# Reshaping a minibinder's interface with a Rhizobium thioesterase

Target, a thioesterase from an unclassified Rhizobium: MGHMNVQYYVAAFDQAMWHLVHALGYRTEWQKERGEGWADVQHNVSFSKELAVGSLFYVESAVSNIGGKSLTSFHRLYNINGELSASNEIKSVYFDLVERKGLVLPDEIRLNAEKHLEHKKLPGN

Starting minibinder, 65 residues: MIRVRVRELEDGDFAIELEDDEGQVLGVFIFKNPPSNLSEEEVERQLRQVVEIVRRRAEEAARRQ

Backbone model:
């Protein structure tokens, strides 16, 4: 019986990233309406407990760092008992899809991301 | 108080979002429902189990603040 292979984990993390930016205020309509999207520039994946193919699972997503044009996010994939199966740290750049260059994060997205990050931190973090 | 919102997605997955009373996002989750032999009742049961886990952990984290 097979276990989930790398491609399933990658697909799950990709979906989780899009959901995270949507929760921070990004709208998929902006791709067509504004030519604005995201480009992943770095992934750092770690694997822990294996999952059987077809298992239910969930992915937790959070902001871990905020740059001028970039967002670093951390994603943890768990089995339904809350045991960690895999994690991924993703650095993504807000991107002009027409000119193909990085863009400063929209104010709403930056504000939402900063509120999340500041709420979780003490001075010096 | 932590507010939990659960929303079914087009592919049968579920989005789970946790918010505080001010609407601040505390947690963002996707519950993945890949093709399987599990009944809809069993999927719903496991979804409820996951929601309780994430709610409990968020409440514990909030008490430390």
């Amino acid at each position: 019986m097979g276990h989930m292979n790398v491609q399933y984990y990658v697909a799950a993390f990709d979906q989780a990233m899009w959901h995270l930016v949507h929760a921070l205020g990004y709208r998929t309509e902006w791709q067509k309406e504004r030519g604005e999207g995201w480009a992943d520039v770095q992934h750092n994946v770690s694997f822990s407990k294996e999952l059987a193919v077809g298992s239910l699972f969930y992915v937790e997503s959070a902001v871990s760092n905020i740059g001028g044009k970039s967002l670093t996010s951390f994603h943890r994939l768990y089995n339904i008992n809350g045991e960690l199966s895999a994690s991924n740290e993703i650095k993504s750049v807000y991107f002009d899809l027409v000119e193909r260059k990085g863009l400063v994060l929209p104010d709403e997205i930056r504000l939402n991301a900063e509120k999340h990050l500041e709420h979780k931190k003490l001075p010096g973090n | 108080m932590i507010r939990v919102r659960v929303r079914e997605l087009e592919d049968g997955d579920f989005a789970i979002e946790l918010e505080d009373d001010e609407g601040q996002v505390l947690g963002v989750f996707i519950f993945k429902n890949p093709p399987s032999n599990l009944s809809e009742e069993e999927v719903e049961r496991q979804l409820r189990q996951v929601v309780e886990i994430v709610r409990r952990r968020a409440e514990e984290a909030a008490r430390r603040q």

The binder's third strand, residues 26 to 32, pairs with the target strand running from Phe57 to Ser61. The loop before it meets target Lys115 and His116, the loop after it lies against target Gly54 to Leu56, and the binder's helix covers target Tyr58 and Ile80.

All structures and outcomes here are computational predictions, untested in the laboratory. Each candidate makes replacements in the best design so far, the incumbent, and is compared with it.

## V25T, K32R and I53V

Predicted affinity falls sharply, and the starting design stays. Binder Val25 hydrogen-bonds through its backbone to target His116, Lys32 engages target Gln15 and Phe57, and Ile53 rests on target Asn81. The candidate has no reliable pose, so these conservative-looking replacements cannot be assessed separately.

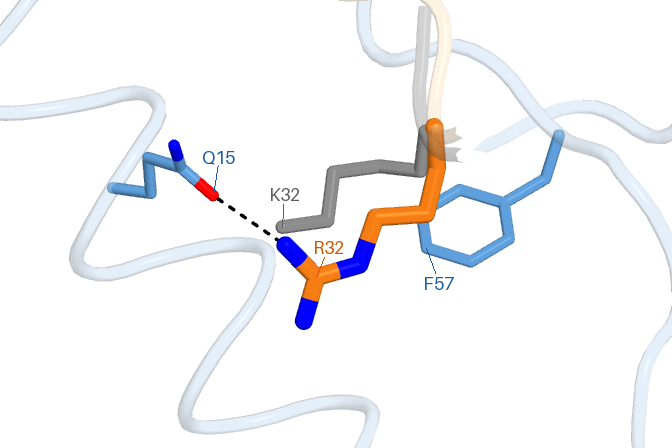
K32R near target Gln15 and Phe57, with the old side chain gray, the new one orange and target residues blue. These views use one predicted model apiece and draw its polar contacts as dashes; the text goes by what most predictions agree on, which may be fewer bonds.

## Q24D, V25L and F29Y

This candidate is predicted to bind better and becomes the incumbent. Binder Tyr29 keeps phenylalanine's packing on target Tyr58 and Glu60 and adds Val59. Leu25 preserves the backbone bond to target His116, while Asp24 only grazes target Lys115, to which glutamine hydrogen-bonded. Unchanged Ile30 gains packing on target Gln15, Ala16 and Val59, suggesting a snugger strand.

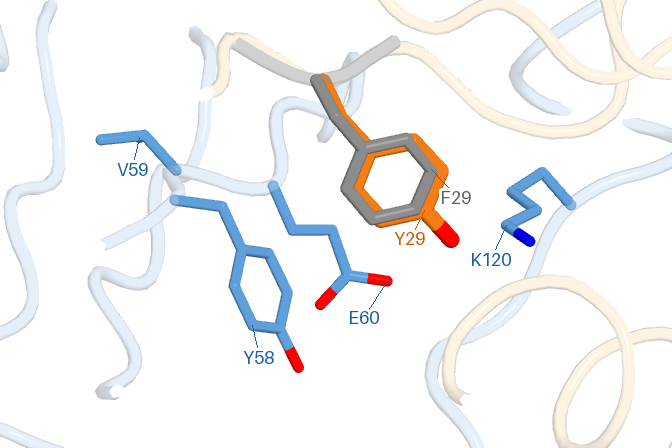
F29Y beside target Tyr58, Val59, Glu60 and Lys120.

## D20N, K32V and E40D

Predicted affinity holds about level, so the incumbent stays. Binder Val32 gives up lysine's contacts with target Gln15 but retains the backbone pairing and packing with target Phe57, suggesting that the long charged side chain is dispensable. Asn20 merely brushes target His119, and position 40 makes no lasting contact with either side chain.

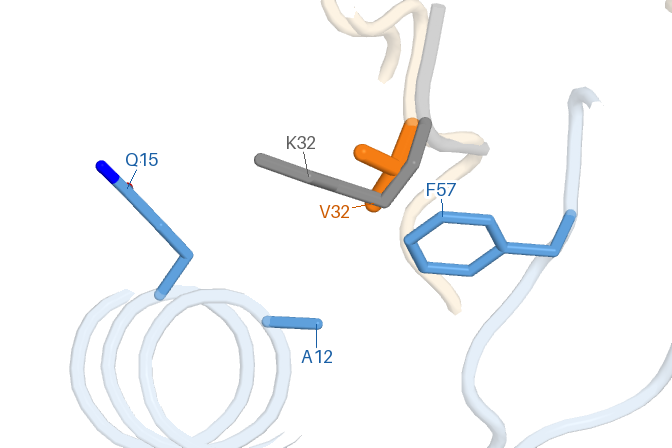
K32V near target Ala12, Gln15 and Phe57.

## L26W, P34A and V50M

The result is a large fall in predicted affinity, with no dependable pose. In the incumbent, binder Leu26 bonds through its backbone to target Lys120, Pro34 lies along target Gly54 to Phe57, and Val50 packs on target Tyr58 and Ile80. Both ends of the strand and the helix change together, obscuring the cause.

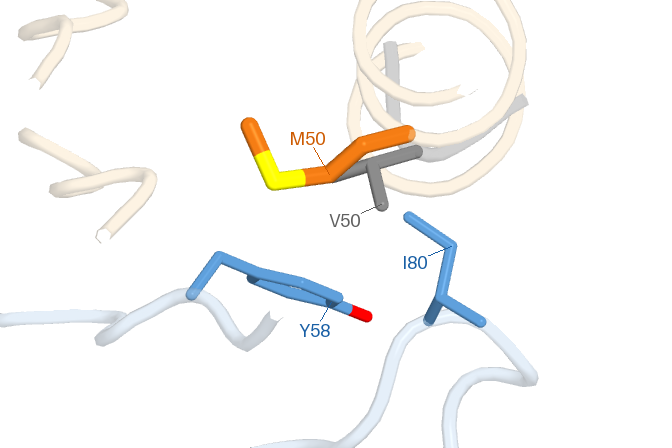
V50M beside target Tyr58 and Ile80.

## Y29L, Q46R and V50A

Binding is predicted to be far worse, and the pose is unresolved. The replacements remove the binder's ring from target Tyr58 and Glu60, introduce a charge where Gln46 packs on target Leu56 and Ile80, and shrink Val50. Poorer coverage of this largely nonpolar patch is a plausible explanation.

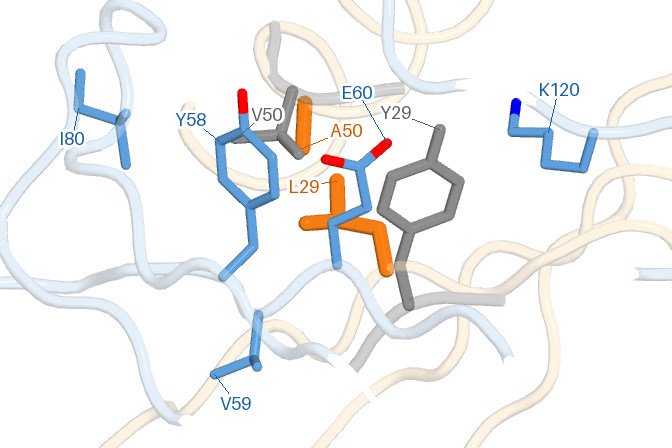
Y29L and V50A overlaid on the incumbent's pose, near target Tyr58, Glu60 and Ile80.

## L26S, I30V and Q49K

Predicted affinity drops steeply as the binder shifts position. Its Ile30 packed on target His19 and paired with Val59, but Val30 sits against target Leu56 and Tyr58, suggesting that the strand pairing has slipped. Ser26 loses the backbone bond to target Lys120, and Lys49 keeps glutamine's bond to target Asn81 but loses the one to Ile80.

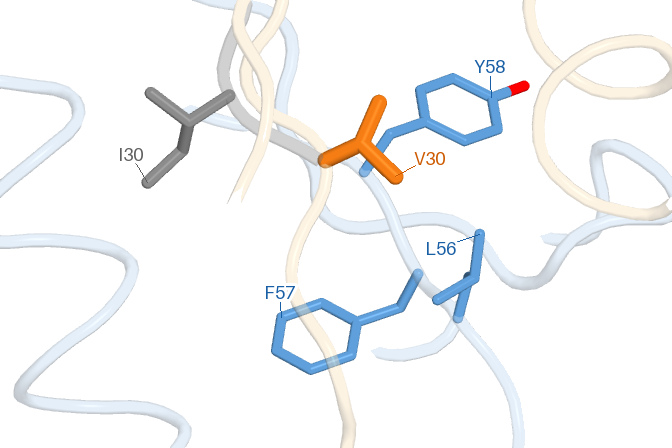
I30V near target Leu56, Phe57 and Tyr58, with the old binder overlaid on the new pose.

## L26G, Y29F and L38Y

The candidate is predicted to bind much worse and has no trustworthy pose. Binder Gly26 makes the strand's entrance more flexible, and Tyr38 adds bulk where leucine met target Leu56. Phe29 was compatible with a pose in the starting design, so suspicion leans toward the other replacements.

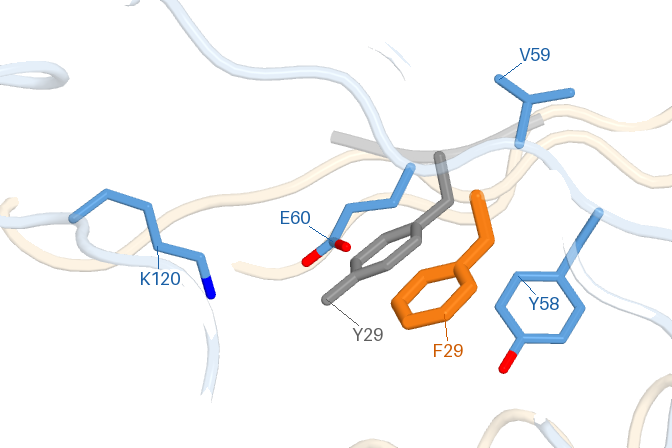
Y29F overlaid on the incumbent's pose, near target Tyr58, Val59 and Glu60.

## D24M, L25F and P35R

Predicted affinity falls a long way despite added packing. Binder Met24 settles on target Lys115 and His119, which aspartate only grazed, and Phe25 adds packing on target Ala23 and His116. Arg35 finds no stable partner. Meanwhile, Ile30 loses packing on target Gln15, Ala16 and Val59, so a bulkier loop may come at the strand's expense.

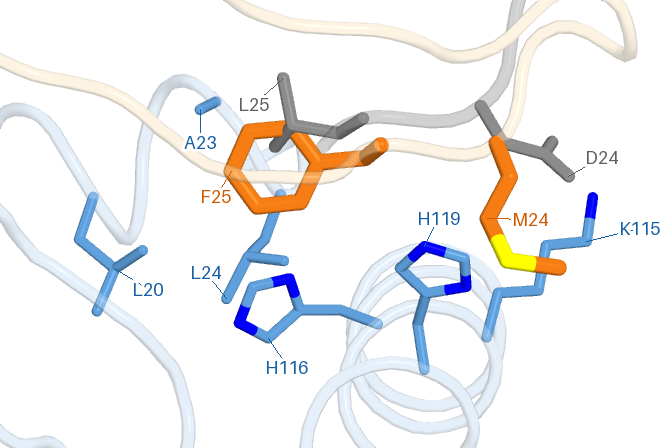
L25F and D24M among target Ala23, Lys115, His116 and His119.

## A15V, I30T and I53R

Predicted affinity rises, and all three replacements carry forward. Binder Thr30 retains the backbone pairing with target Val59 and adds a hydrogen bond to target His19, against which Val15 packs as alanine did. Where Ile53 only packed on target Asn81, the longer Arg53 also hydrogen-bonds to target Tyr58 and the Ile80 backbone. Both sites appear to welcome polar partners, though their contributions cannot be separated.

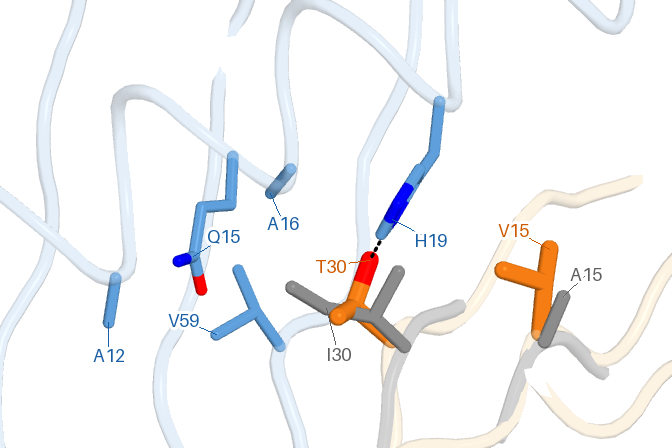
I30T and A15V around target Ala16, His19 and Val59.

## R7S, V15A and S36A

The prediction is for worse binding. Binder Arg7 and Ser36 had only glancing contacts to lose, and Ala15 still touches target His19. However, Thr30 stops packing on that histidine, and Asp24 loses a hydrogen bond that it makes to target His119 in the incumbent. New bonds form elsewhere, so the contacts explain the decline only partly.

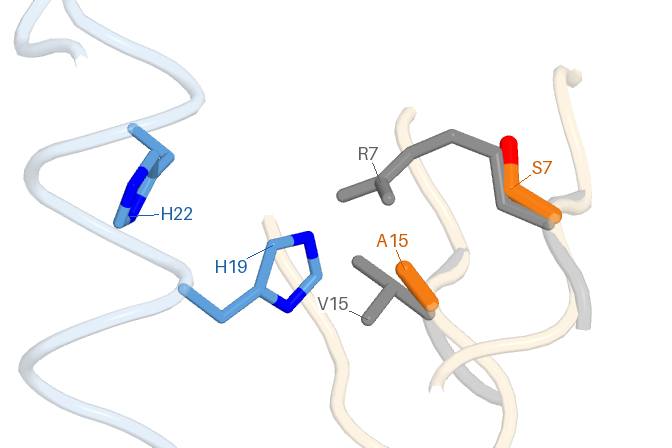
V15A and R7S near target His19 and His22.

## D24E, K32R and P34G

Predicted affinity falls. Binder Glu24 trades the bond to target His119 for a salt bridge with target Lys115, and Arg32 loses the bond to target Gln15. Gly34 abandons proline's packing on target Gly54, Ser55 and Leu56. The salt bridge apparently cannot offset these losses.

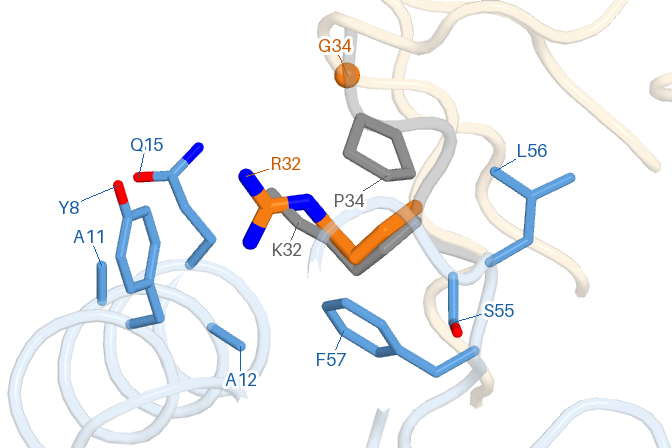
K32R and P34G near target Gln15, Ser55, Leu56 and Phe57.

## D20P, D24T and L26W

This combination is predicted to bind worse. Binder Asp20 and Asp24 both hydrogen-bond to target His119 in the incumbent, and neither replacement does so. Trp26 packs on target His119 and Lys120, but Arg53 loses its bond to target Tyr58. The exposed histidine seems better served by polar partners than by packing alone.

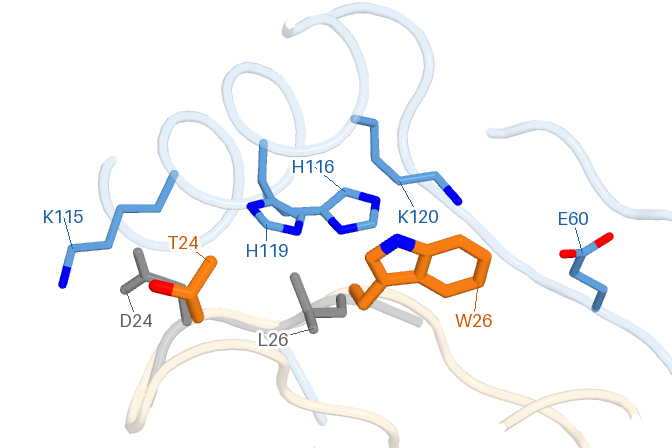
L26W and D24T near target Lys115, His116, His119 and Lys120.

## K32V, P35G and A62L

Predicted affinity rises, making this the incumbent. Binder Val32 again gives up target Gln15 while holding Phe57. Gly35, like proline, has no lasting contact, but neighboring Pro34 gains packing on target Phe57, perhaps through added loop flexibility. Leu62 just reaches target His119. K32V appeared earlier in a neutral candidate, so it cannot simply take the credit.

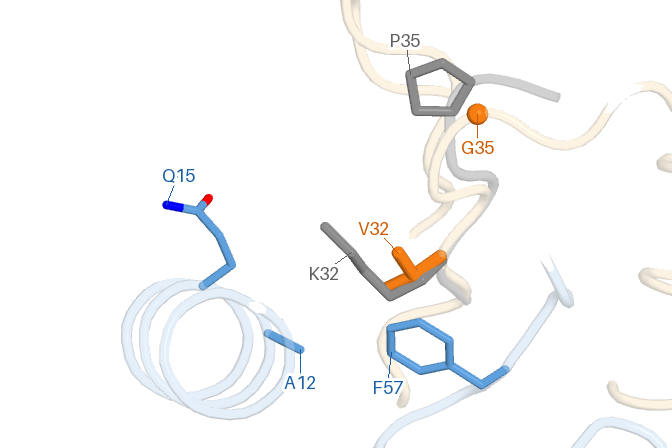
K32V and P35G near target Ala12, Gln15 and Phe57.

## D24L, L26N and P34V

A large loss of predicted affinity follows. Binder Leu24 loses aspartate's hold on target Lys115 and His119, Asn26 moves from target His119 to His116, and Val34 leaves the surface that proline covered. Leu25 also loses its packing on target Ala23 and Leu24 and its backbone bond to His116. Both flanking loops appear to loosen.

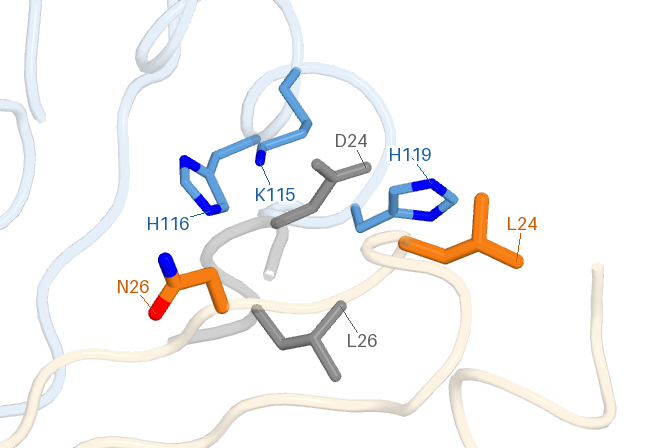
L26N and D24L beside target Lys115, His116 and His119.

## R7Y, D24I and V50F

Binding is predicted to worsen. Binder Ile24 packs on target Lys115 and His119 but cannot supply aspartate's hydrogen bond, and Tyr7 finds no partner. Phe50 keeps target Tyr58 but loses Ile80, as Gln46 also does, suggesting that the ring fits poorly beneath the helix.

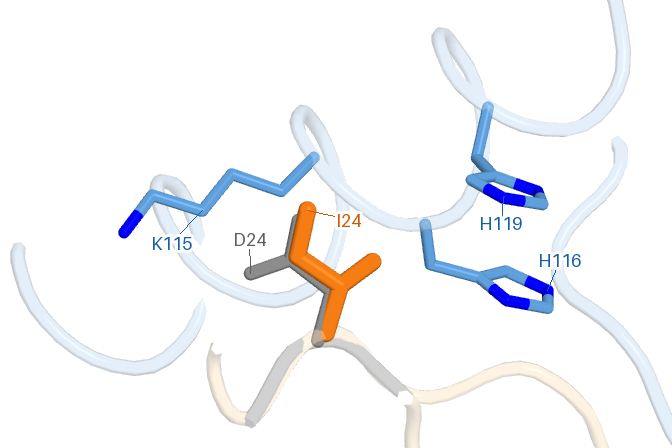
D24I beside target Lys115, His116 and His119.

## E17V, L25A and P34A

Predicted affinity declines. Binder Ala25 loses leucine's packing on target Ala23, Leu24 and His116, while Ala34 exchanges proline's broad contact for a backbone bond to target Tyr8. Position 17 had little contact to lose. Reduced packing in both loops is the likely cost.

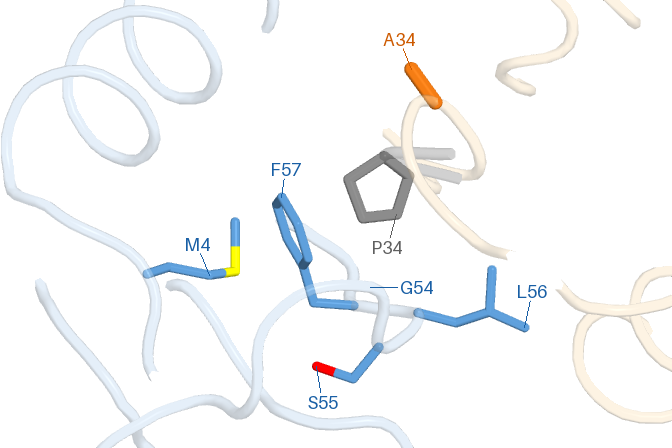
P34A near target Gly54, Ser55, Leu56 and Phe57.

## D20E, T30V and A61G

The candidate is predicted to bind worse. Binder Val30 matches threonine's shape and keeps its packing, but lacks the hydroxyl that bonds to target His19. Glu20 loses the bond to target His119, and Gly61 no longer rests on target Leu122. Any of these losses could contribute.

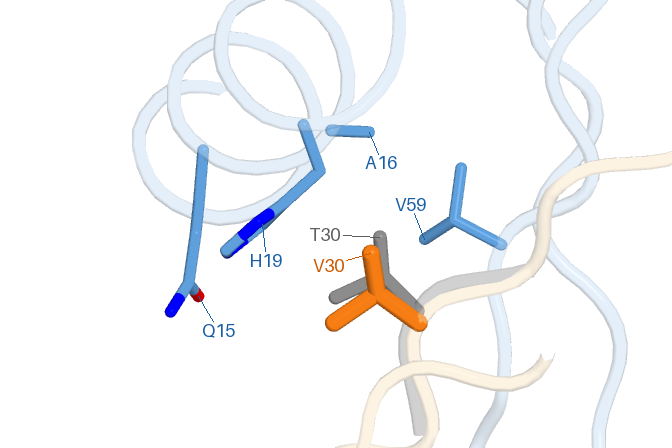
T30V among target Gln15, Ala16, His19 and Val59.

## L26P, Q46M and Q65I

Predicted affinity plunges, and no credible pose emerges. Proline can distort the strand where binder Leu26 packed on target His119, and Ile65 lacks the amide with which glutamine can bond to that histidine. Met46 alters the contact with target Leu56 and Ile80. The cause remains uncertain.

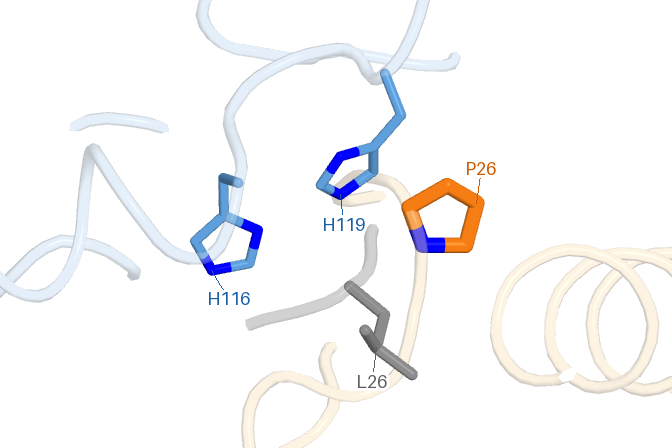
L26P near target His116 and His119.

## What this target wants from a binder

The best design carries A15V, Q24D, V25L, F29Y, I30T, K32V, P35G, I53R and A62L. It has a confidently modelled interface and is predicted to bind far better than the start.

Final sequence: MIRVRVRELEDGDFVIELEDDEGDLLGVYTFVNPGSNLSEEEVERQLRQVVERVRRRAEEALRRQ

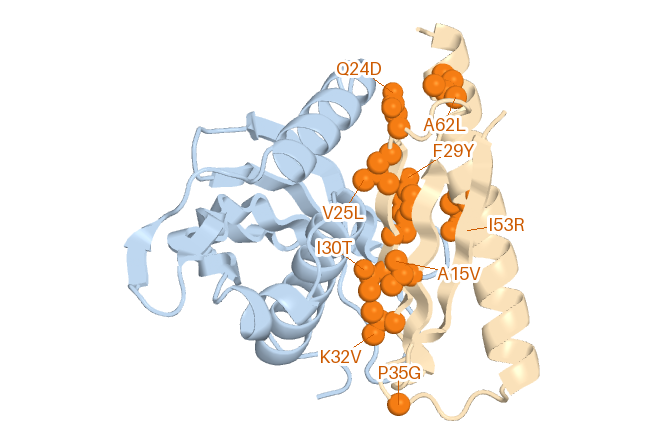
The final complex, with the target pale blue, the binder pale orange and side chains that differ from the start as orange spheres.

Because replacements came in groups, preferences at single positions are inferences. The predictions favor a binder strand paired with target Phe57 to Ser61, carrying an aromatic Tyr29 over target Tyr58 and Glu60 and a small polar Thr30 toward target His19. Valine suffices at binder position 32.

Around the strand, they favor hydrogen bonds from binder Asp20, Asp24 and Gln65 to target His119, medium-sized nonpolar leucines at positions 25 and 26, and Pro34 against target Gly54 to Phe57. On the helix, they favor compact Val50 against target Tyr58 and Ile80, with Arg53 bonding alongside.

They argue against replacing binder Leu26, Pro34 or Val50, since every candidate that does so is predicted to bind worse, and against trading hydrogen bonds to target His19 or His119 for nonpolar contact alone.